Student: The target is a YraN family protein from Luteibacter.

Target sequence: MHENIRSTLARRVIGDRYEDAARLYLEDHGLRFVRANFLCRFGEVDLVMLEREVLVFIEVRYRRSGSYGGALASVTKAKQQRLISTAHVWFAAHPWDAGRPCRFDVMAFEGDTVEWVRGAFDA

Starting binder: MKIKELADKFLEKKIKVLEKVLKDKENGIPFEAEKYGIKPKSKSANLIEKSNPEILKEVIKELKEELQ

Predicted starting complex, target first:
């Protein structure tokens, strides 16, 4: 049981460094930070950013070198649905955002490379 | 700066935070996420709160090995 908590926390912290790197990367590309790690009972969105009027819900992935399939392929349909459900919770909790267009992006880090798929899937 | 170098610098900062949490837990100080700049009720905050000092020591060791 301790092993599960230890490995879960370690993996989480290792992955979180890429969420922080993703935030700075996106800020350098003109997006503004809104929230990290928005959690609800349906799931968690790694980053919520704003590109002009568009709310961008971002899933951040880390992959070992040699992985195949693009950043989008690394996000299952079940995970996509959880992200969509979480975005609905966001809008319910932030009513003044409800009129904003939104999109879902995926960012995959592999070594020193990043693949950023804008509008990776539709709600 | 390269993406991995940036990510590794963030990991270094998280290790230092965990070291502060470890020291406080060893001294019997209750965990309060905001004291360490950790978002309250986040997955990280919940996992850290559940972690006793022995678990935190092992996590910190593993994170330092990730940096080499």
């Amino acid at each position: 049981m301790h092993e599960n908590i230890r490995s879960t926390l370690a993996r989480r912290v290792i992955g979180d460094r890429y969420e922080d790197a993703a935030r700075l990367y996106l800020e350098d590309h003109g997006l503004r930070f809104v929230r990290a790690n928005f959690l609800c009972r349906f799931g968690e969105v790694d980053l919520v950013m704003l590109e002009r009027e568009v709310l961008v819900f971002i899933e951040v992935r880390y992959r070992r070198s040699g992985s195949y399939g693009g950043a989008l392929a690394s996000v299952t349909k079940a995970k996509q649905q959880r992200l969509i459900s979480t975005a609905h919770v966001w809008f319910a909790a932030h009513p003044w955002d409800a009129g904003r267009p939104c999109r879902f992006d995926v960012m995959a880090f592999e070594g020193d490379t990043v693949e950023w798929v804008r509008g990776a899937f539709d709600a | 700066m390269k993406i991995k170098e940036l990510a590794d610098k963030f990991l270094e900062k998280k290790i230092k935070v965990l070291e502060k949490v470890l020291k406080d837990k060893e001294n019997g100080i209750p965990f309060e996420a905001e004291k360490y700049g950790i978002k309250p009720k986040s997955k990280s905050a919940n996992l850290i709160e559940k972690s006793n000092p022995e678990i935190l020591k092992e996590v910190i060791k593993e994170l330092k090995e990730e940096l080499q």

Tutor: Every structure and outcome here is a prediction, and none rests on a binding measurement.

Student: The first trial mutates the binder with I3V/F10Y. Its I3 rests on target Y25 and F109, and its F10 on target R17, D20 and L24. What happens?

Tutor: The pair is predicted to weaken binding, so the starting design remains the current lead. V3 trades target Y25 for D112 and V114, while Y10 loses R17. A shorter side chain or an added hydroxyl could each disturb the fit.

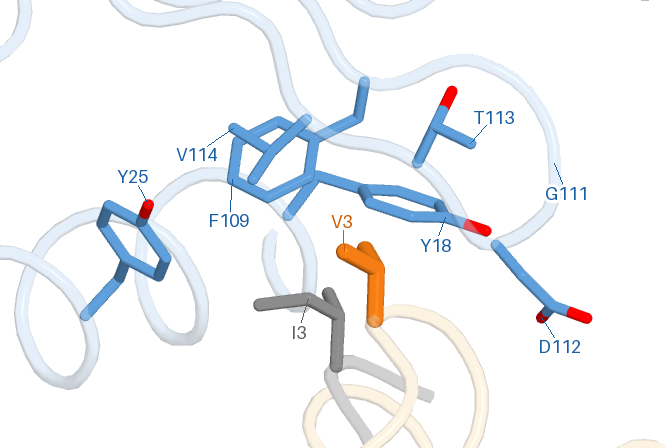
I3V near target Y25, F109 and D112, with the old side chain gray, the new one orange and target residues blue. The close-ups each come from a single predicted structure, whose polar contacts are dashed; only those that persist from model to model count as bonds in the text.

Student: What about I3L/L6G? Binder L6 lies against target A21 and L24.

Tutor: This is predicted to weaken binding. L3 touches target F109, D112, T113 and V114 and makes a backbone hydrogen bond to D112, but G6 has no lasting contact. Glycine is the likelier culprit, since it removes a hydrophobic side chain and tends to loosen helices.

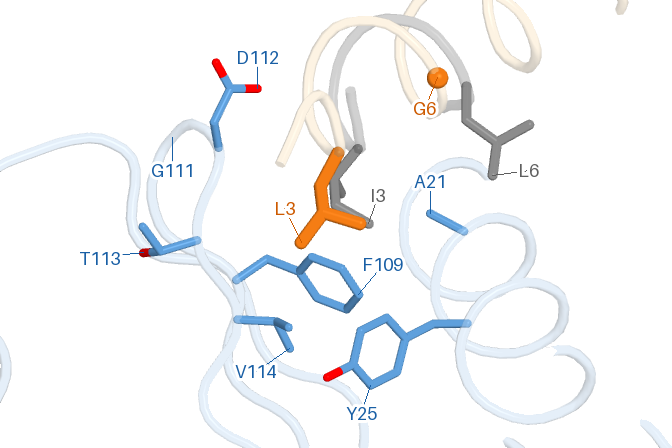
I3L/L6G with target A21, Y25, F109 and D112.

Student: Next is A7L/K39E. A7 touches target R17 and Y18, and K39, in a binder loop, sits near the positive target R35.

Tutor: Together they are predicted to strengthen binding, and both enter the current lead. L7 meets the same target residues, probably filling the space more fully. E39 only grazes target R35 and A36, but removes a clash of like charges. Either may account for the gain, which comes despite binder D8 losing its salt bridge to target R17.

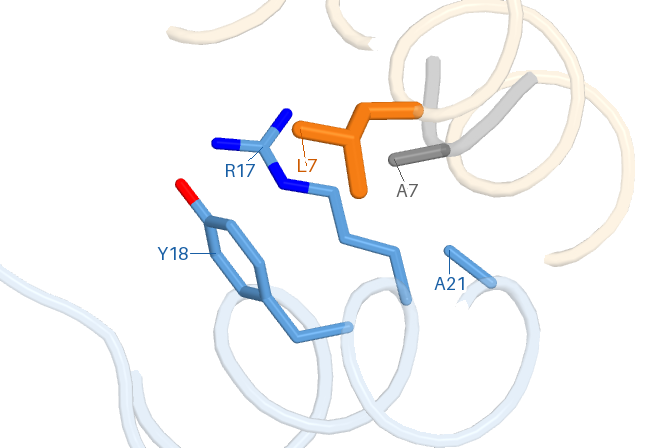
A7L with target R17, Y18 and A21.

Student: And I3S/F10N? In the current lead, I3 contacts target F109 and D112 through V114, while F10 covers R17, D20, A21 and L24.

Tutor: They are predicted to weaken binding greatly, and no reliable bound structure emerges. Smaller polar side chains presumably cannot replace the hydrophobic surface that the binder's first helix lays against the target.

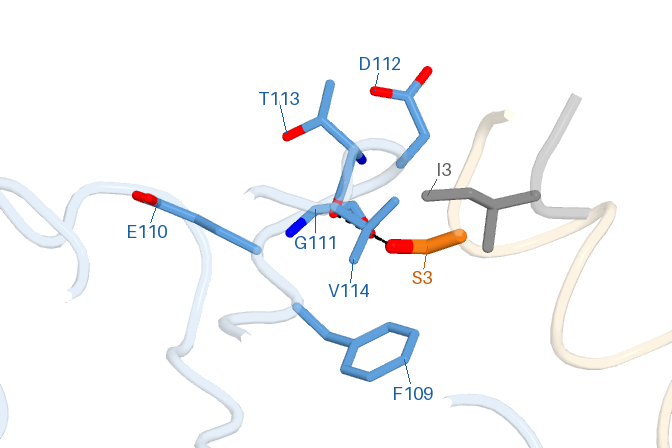
I3S with target F109, D112, T113 and V114.

Student: How does D8E/K50I fare? D8 now just brushes target R17, as K50 does target I5.

Tutor: Predicted binding is about unchanged, and neither mutation is kept. E8 makes no persistent contact, and I50 settles against target I5. Both positions seem peripheral, which may be why a new hydrophobic contact brings no clear gain.

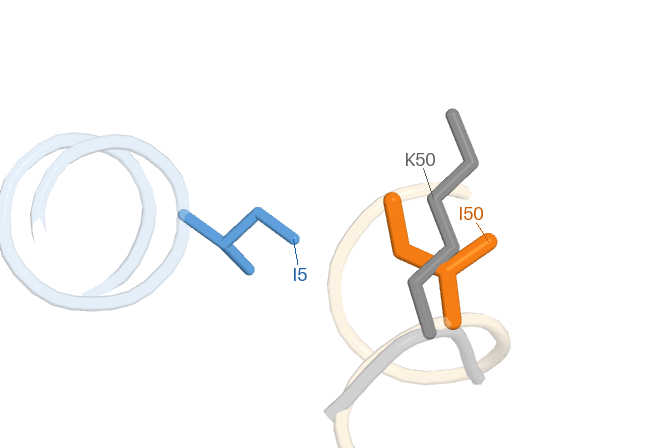
K50I with target I5.

Student: Then L6F/L63E. L6 sits on target A21 and L24, and L63, in the binder's third helix, on target V13 and I14.

Tutor: Here the mutations are predicted to weaken binding sharply, leaving the complex uncertain. Phenylalanine may be too bulky for its site, and glutamate brings charge to a hydrophobic patch. Their effects cannot be separated.

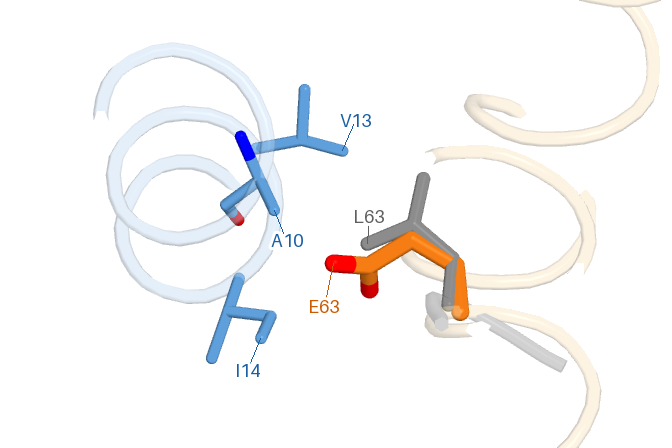
L63E with target A10, V13 and I14, the variant laid onto the earlier design's pose.

Student: What of L7I/L18Y? L7 leans on target R17 and Y18, while binder L18 hardly reaches target V13.

Tutor: This pair is predicted to weaken binding severely, with no trustworthy pose to inspect. Isoleucine branches closer to the backbone than leucine and may fit the site less well, while tyrosine could crowd its neighbors.

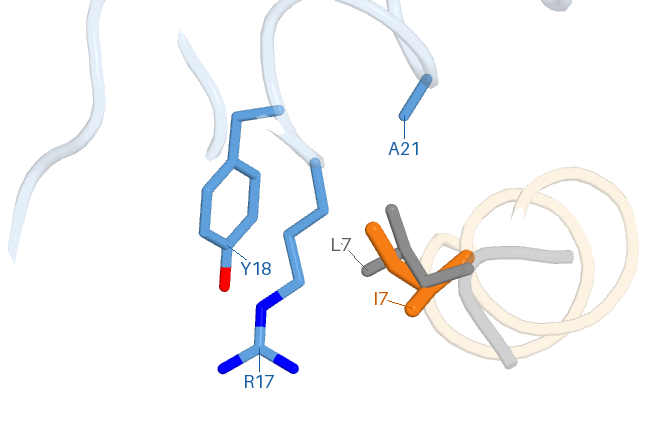
L7I with target R17, Y18 and A21.

Student: L6F returns in L6F/V59Y. Besides L6's contact with target A21 and L24, this affects V59, which nestles among target R6, L9 and A10.

Tutor: Again the result is predicted to weaken binding greatly, and the binder cannot be placed with confidence. Both mutations put rings where smaller side chains fitted, so crowding is plausible. L6F is suspect, though it has not appeared alone.

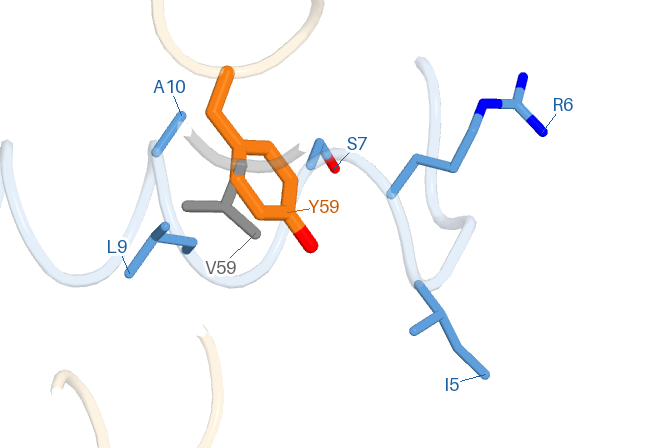
V59Y with target R6, L9 and A10.

Student: Consider S44L/L63A. S44, in the binder's second helix, hydrogen-bonds to target D16, and L63 covers target V13 and I14.

Tutor: Binding is predicted to stay much the same, so the current lead stands. L44 gives up the hydrogen bond and lies against target R12, while A63 only skims V13 and I14. Binder L11 and L18 move onto target V13, perhaps compensating, and binder K14 shifts its salt bridge from target D20 to D16.

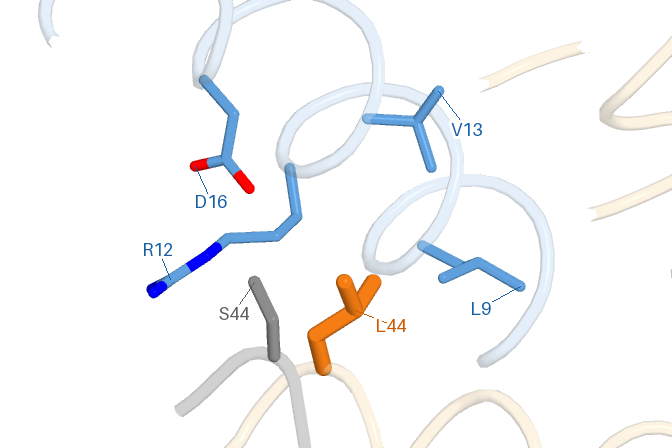
S44L with target R12, V13 and D16.

Student: What does F10W/L11Y do? F10 spans target R17, D20, A21 and L24, and L11 also touches R17.

Tutor: It is predicted to weaken binding by a wide margin, and yields no dependable complex. Enlarging adjacent side chains may keep the binder's first helix from seating against the target helix.

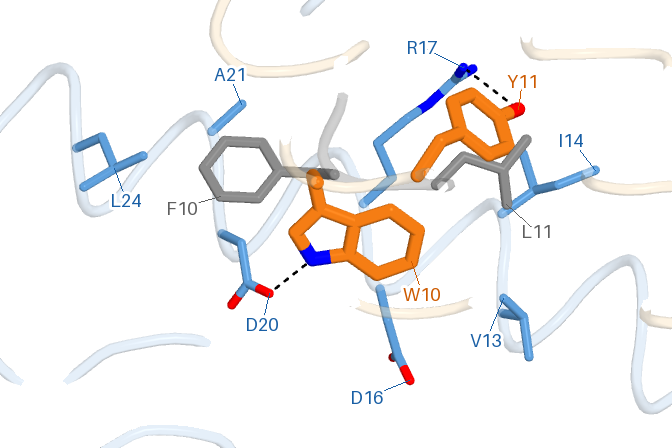
F10W/L11Y with target V13, R17, D20 and L24.

Student: Now L7E/L11V. Both leucines contact target R17, and L7 also contacts Y18.

Tutor: These are predicted to weaken binding heavily, and the pose is unresolved. Glutamate beside arginine can look attractive, but the leucines probably use the nonpolar stem of target R17. A charge at position 7 and a shorter side chain at 11 could both spoil that packing.

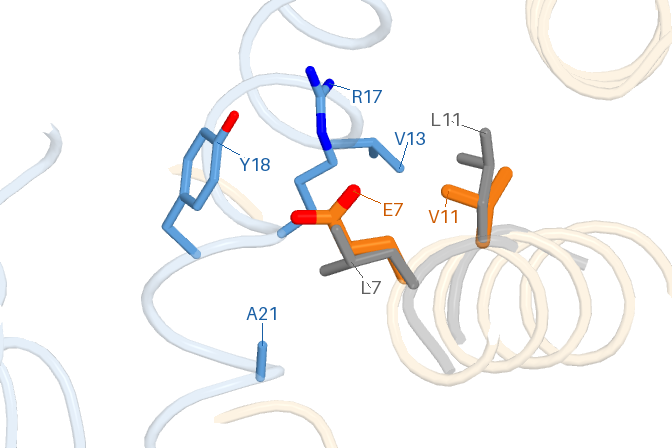
L7E/L11V with target V13, R17 and Y18.

Student: And L7D/I55L? L7 is on target R17 and Y18, and I55 on target H2, I5 and R6.

Tutor: This too is predicted to weaken binding drastically, without a credible bound structure. Aspartate is short, charged and poor in helices, so it seems ill suited to replace L7. I55L looks milder, but cannot be cleared.

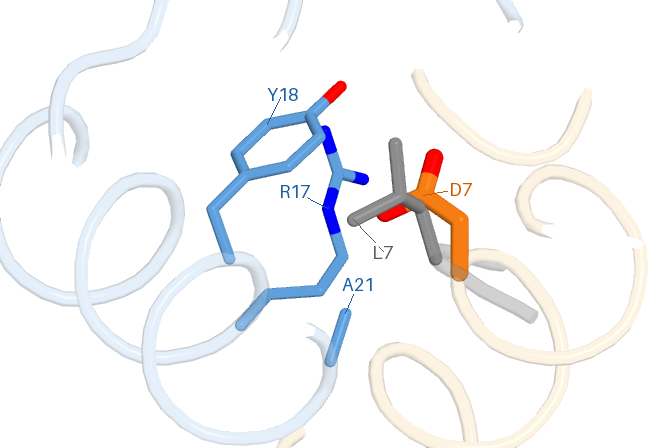
L7D with target R17, Y18 and A21.

Student: Next comes L7F/F10T, changing the leucine on target R17 and Y18 and the ring on R17, D20, A21 and L24.

Tutor: The combination is predicted to weaken binding markedly. F7 keeps the leucine's partners and adds target A21, but T10 holds only D20 and L24. Binder L11 and K14 also stop packing against target R17. A ring at position 7 apparently cannot make up for losing the one at 10.

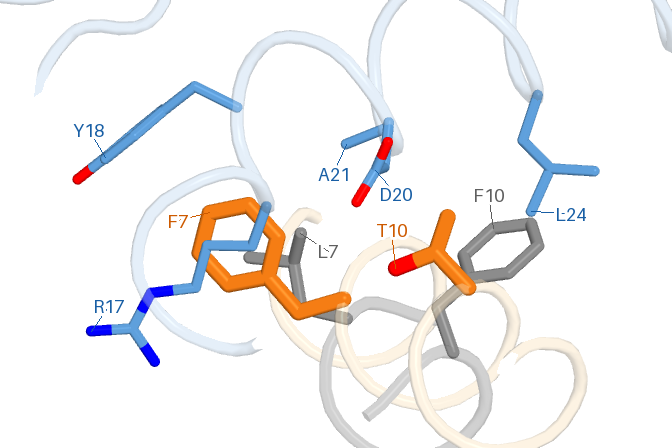
L7F/F10T with target R17, Y18, D20, A21 and L24.

Student: How about K14R/S42T? K14 lies along target V13, D16 and R17 and forms a salt bridge with D20. S42, in a binder loop, has no stable contact.

Tutor: The two are predicted to strengthen binding and join the current lead. R14 makes salt bridges with both target D16 and D20, probably because arginine's broad charged end can span them. T42 now rests on target N37, and binder E39 settles against target R35, so the credit may be shared.

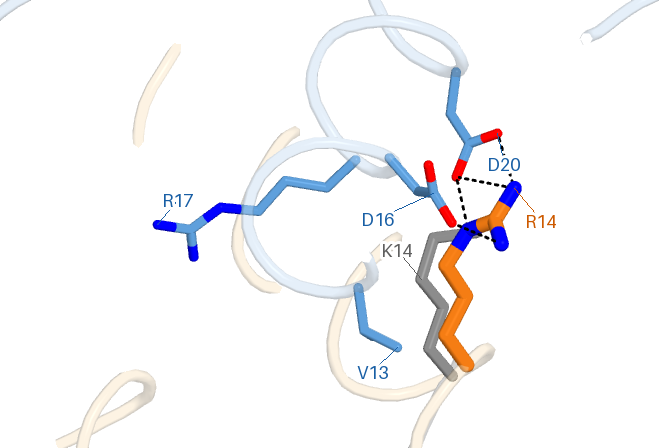
K14R with target V13, D16, R17 and D20.

Student: Then K4L/E58S. K4 scarcely meets target D112, while E58 has both packing and a salt bridge with target R6.

Tutor: No real change in binding is predicted, and the pair is dropped. L4 takes over target F109, D112 and T113 and reaches V114, as binder I3 moves to target A21, L24 and Y25. S58 still touches target R6 but loses the salt bridge. Gains and losses may cancel.

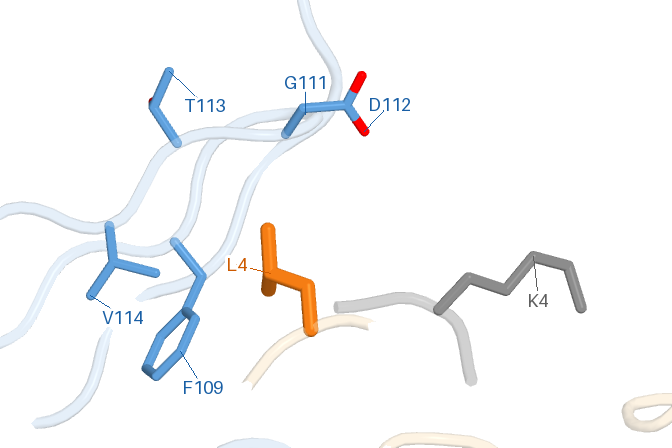
K4L with target F109, D112, T113 and V114, the old binder laid onto the new pose.

Student: What happens with L18M/E39D? L18 is in marginal contact with target V13, and E39 lies against target R35, forming a salt bridge.

Tutor: They are predicted to weaken binding substantially. M18 reaches target L9, and D39 keeps the salt bridge but not the packing. Binder K43 loses its packing on target R12 and its salt bridge with target E44, and I55 leaves target I5. The shorter acid may tug the loop out of place, but these contacts don't fully explain so large a loss.

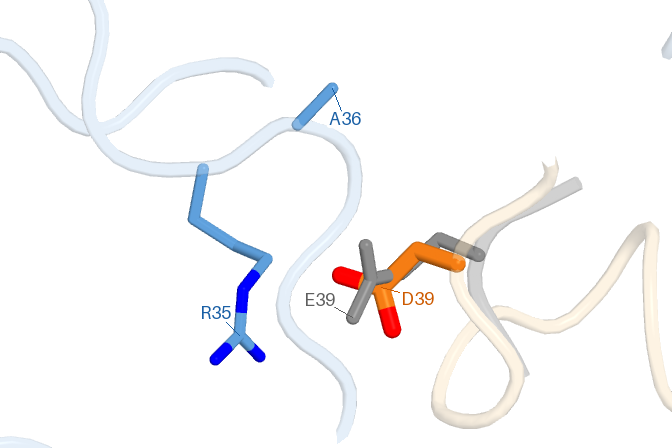
E39D with target R35 and A36.

Student: Now F10W/I55L. F10 currently contacts target R17, D20 and A21, and I55 contacts target I5 and R6.

Tutor: This pairing is predicted to weaken binding greatly. L55 keeps the same partners. W10 hydrogen-bonds to target D20 and turns from A21 toward V13 and D16, where binder R14 loses its packing. Tryptophan may be displacing a useful neighbor, although I55L could contribute.

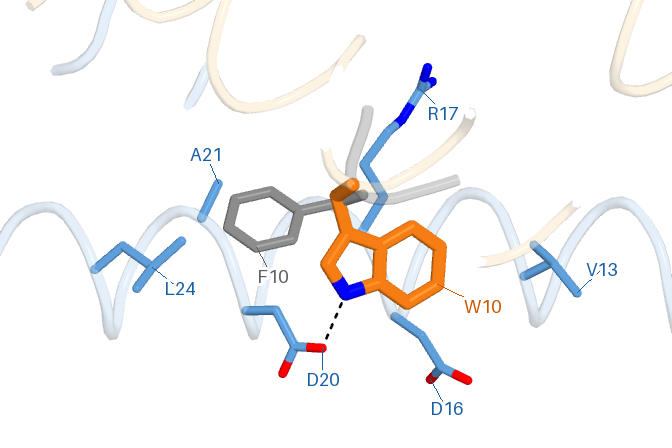
F10W with target V13, D16, R17, D20 and A21.

Student: What about I3L/L63A? I3 touches target F109, D112 and T113, and L63 touches target A10, V13 and I14.

Tutor: These mutations are predicted to strengthen binding, so the current lead takes both. L3 keeps target F109 and D112, while A63 makes only faint contact with V13 and I14. Binder L11 and L18 close onto target V13, as they did with S44L/L63A, and S44 hydrogen-bonds to target R12. Alanine may let the helices settle differently, though neither mutation is isolated. This also supports blaming glycine in I3L/L6G.

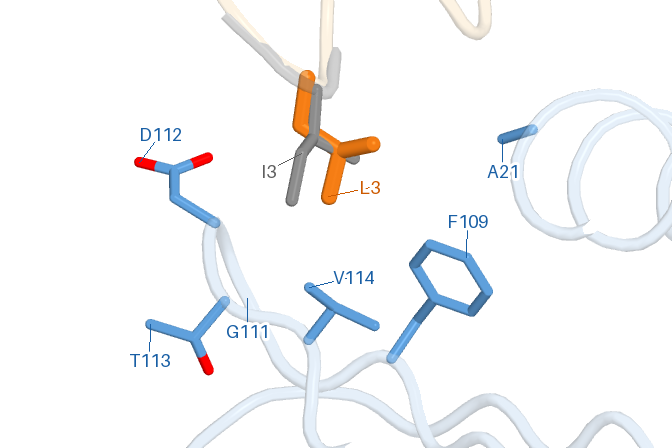
I3L with target F109, D112 and T113.

Student: And L7I/K50R? L7 still lies on target R17 and Y18, and K50 now rests on target I5.

Tutor: That is predicted to weaken binding, and the current lead stays. Both new side chains keep those partners, while binder E66 stops packing on target R17. The contacts explain little, though both trials with L7I suggest that leucine's shape suits the site better.

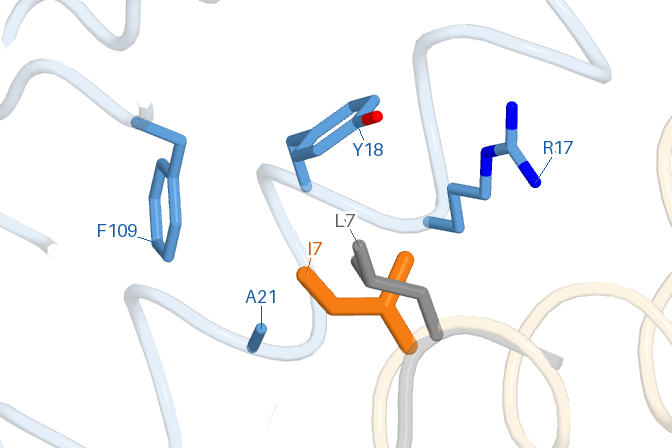
L7I with target R17, Y18, A21 and F109.

Student: Which design is best overall?

Tutor: The current lead, carrying I3L/A7L/K14R/K39E/S42T/L63A, is predicted to bind far more strongly than the start, with a confidently modelled interface.

Final binder: MKLKELLDKFLEKRIKVLEKVLKDKENGIPFEAEKYGIEPKTKSANLIEKSNPEILKEVIKEAKEELQ

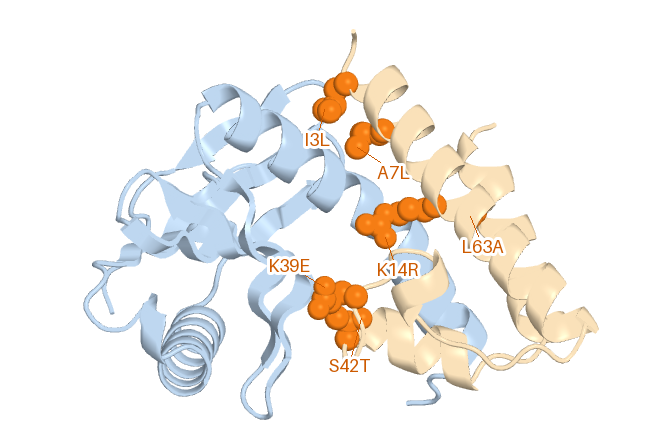
The whole final complex, with the target pale blue, the binder pale orange and side chains that differ from the start as orange spheres.

Student: So what does this target want from a binder?

Tutor: The predictions favor a well-fitted hydrophobic face on the binder's first helix: L3 on target F109, L6 on A21 and L24, L7 on R17 and Y18, L11 on V13 and R17, and F10 across R17, D20, A21 and L24. Every trial replacing L6, L7 or F10 is predicted to weaken binding, although mutations always come in pairs.

Around that face, they favor complementary charges: binder R14 between target D16 and D20, and glutamate at binder position 39 facing target R35. Binder T42 adds contact with target N37. The third helix sets I55 and V59 against the target's N-terminal helix, with E58 and E62 pairing with target R6 and E66 with R17. Alanine suffices at binder position 63, while 4, 8, 44, 50 and 58 appear more forgiving.

The predictions argue against glycine or phenylalanine at binder position 6, acids or isoleucine at 7, tryptophan or polar residues at 10, and tyrosine at 59. They also discourage L18M/E39D, a reminder that keeping charge and hydrophobicity may not be enough when side-chain shape changes.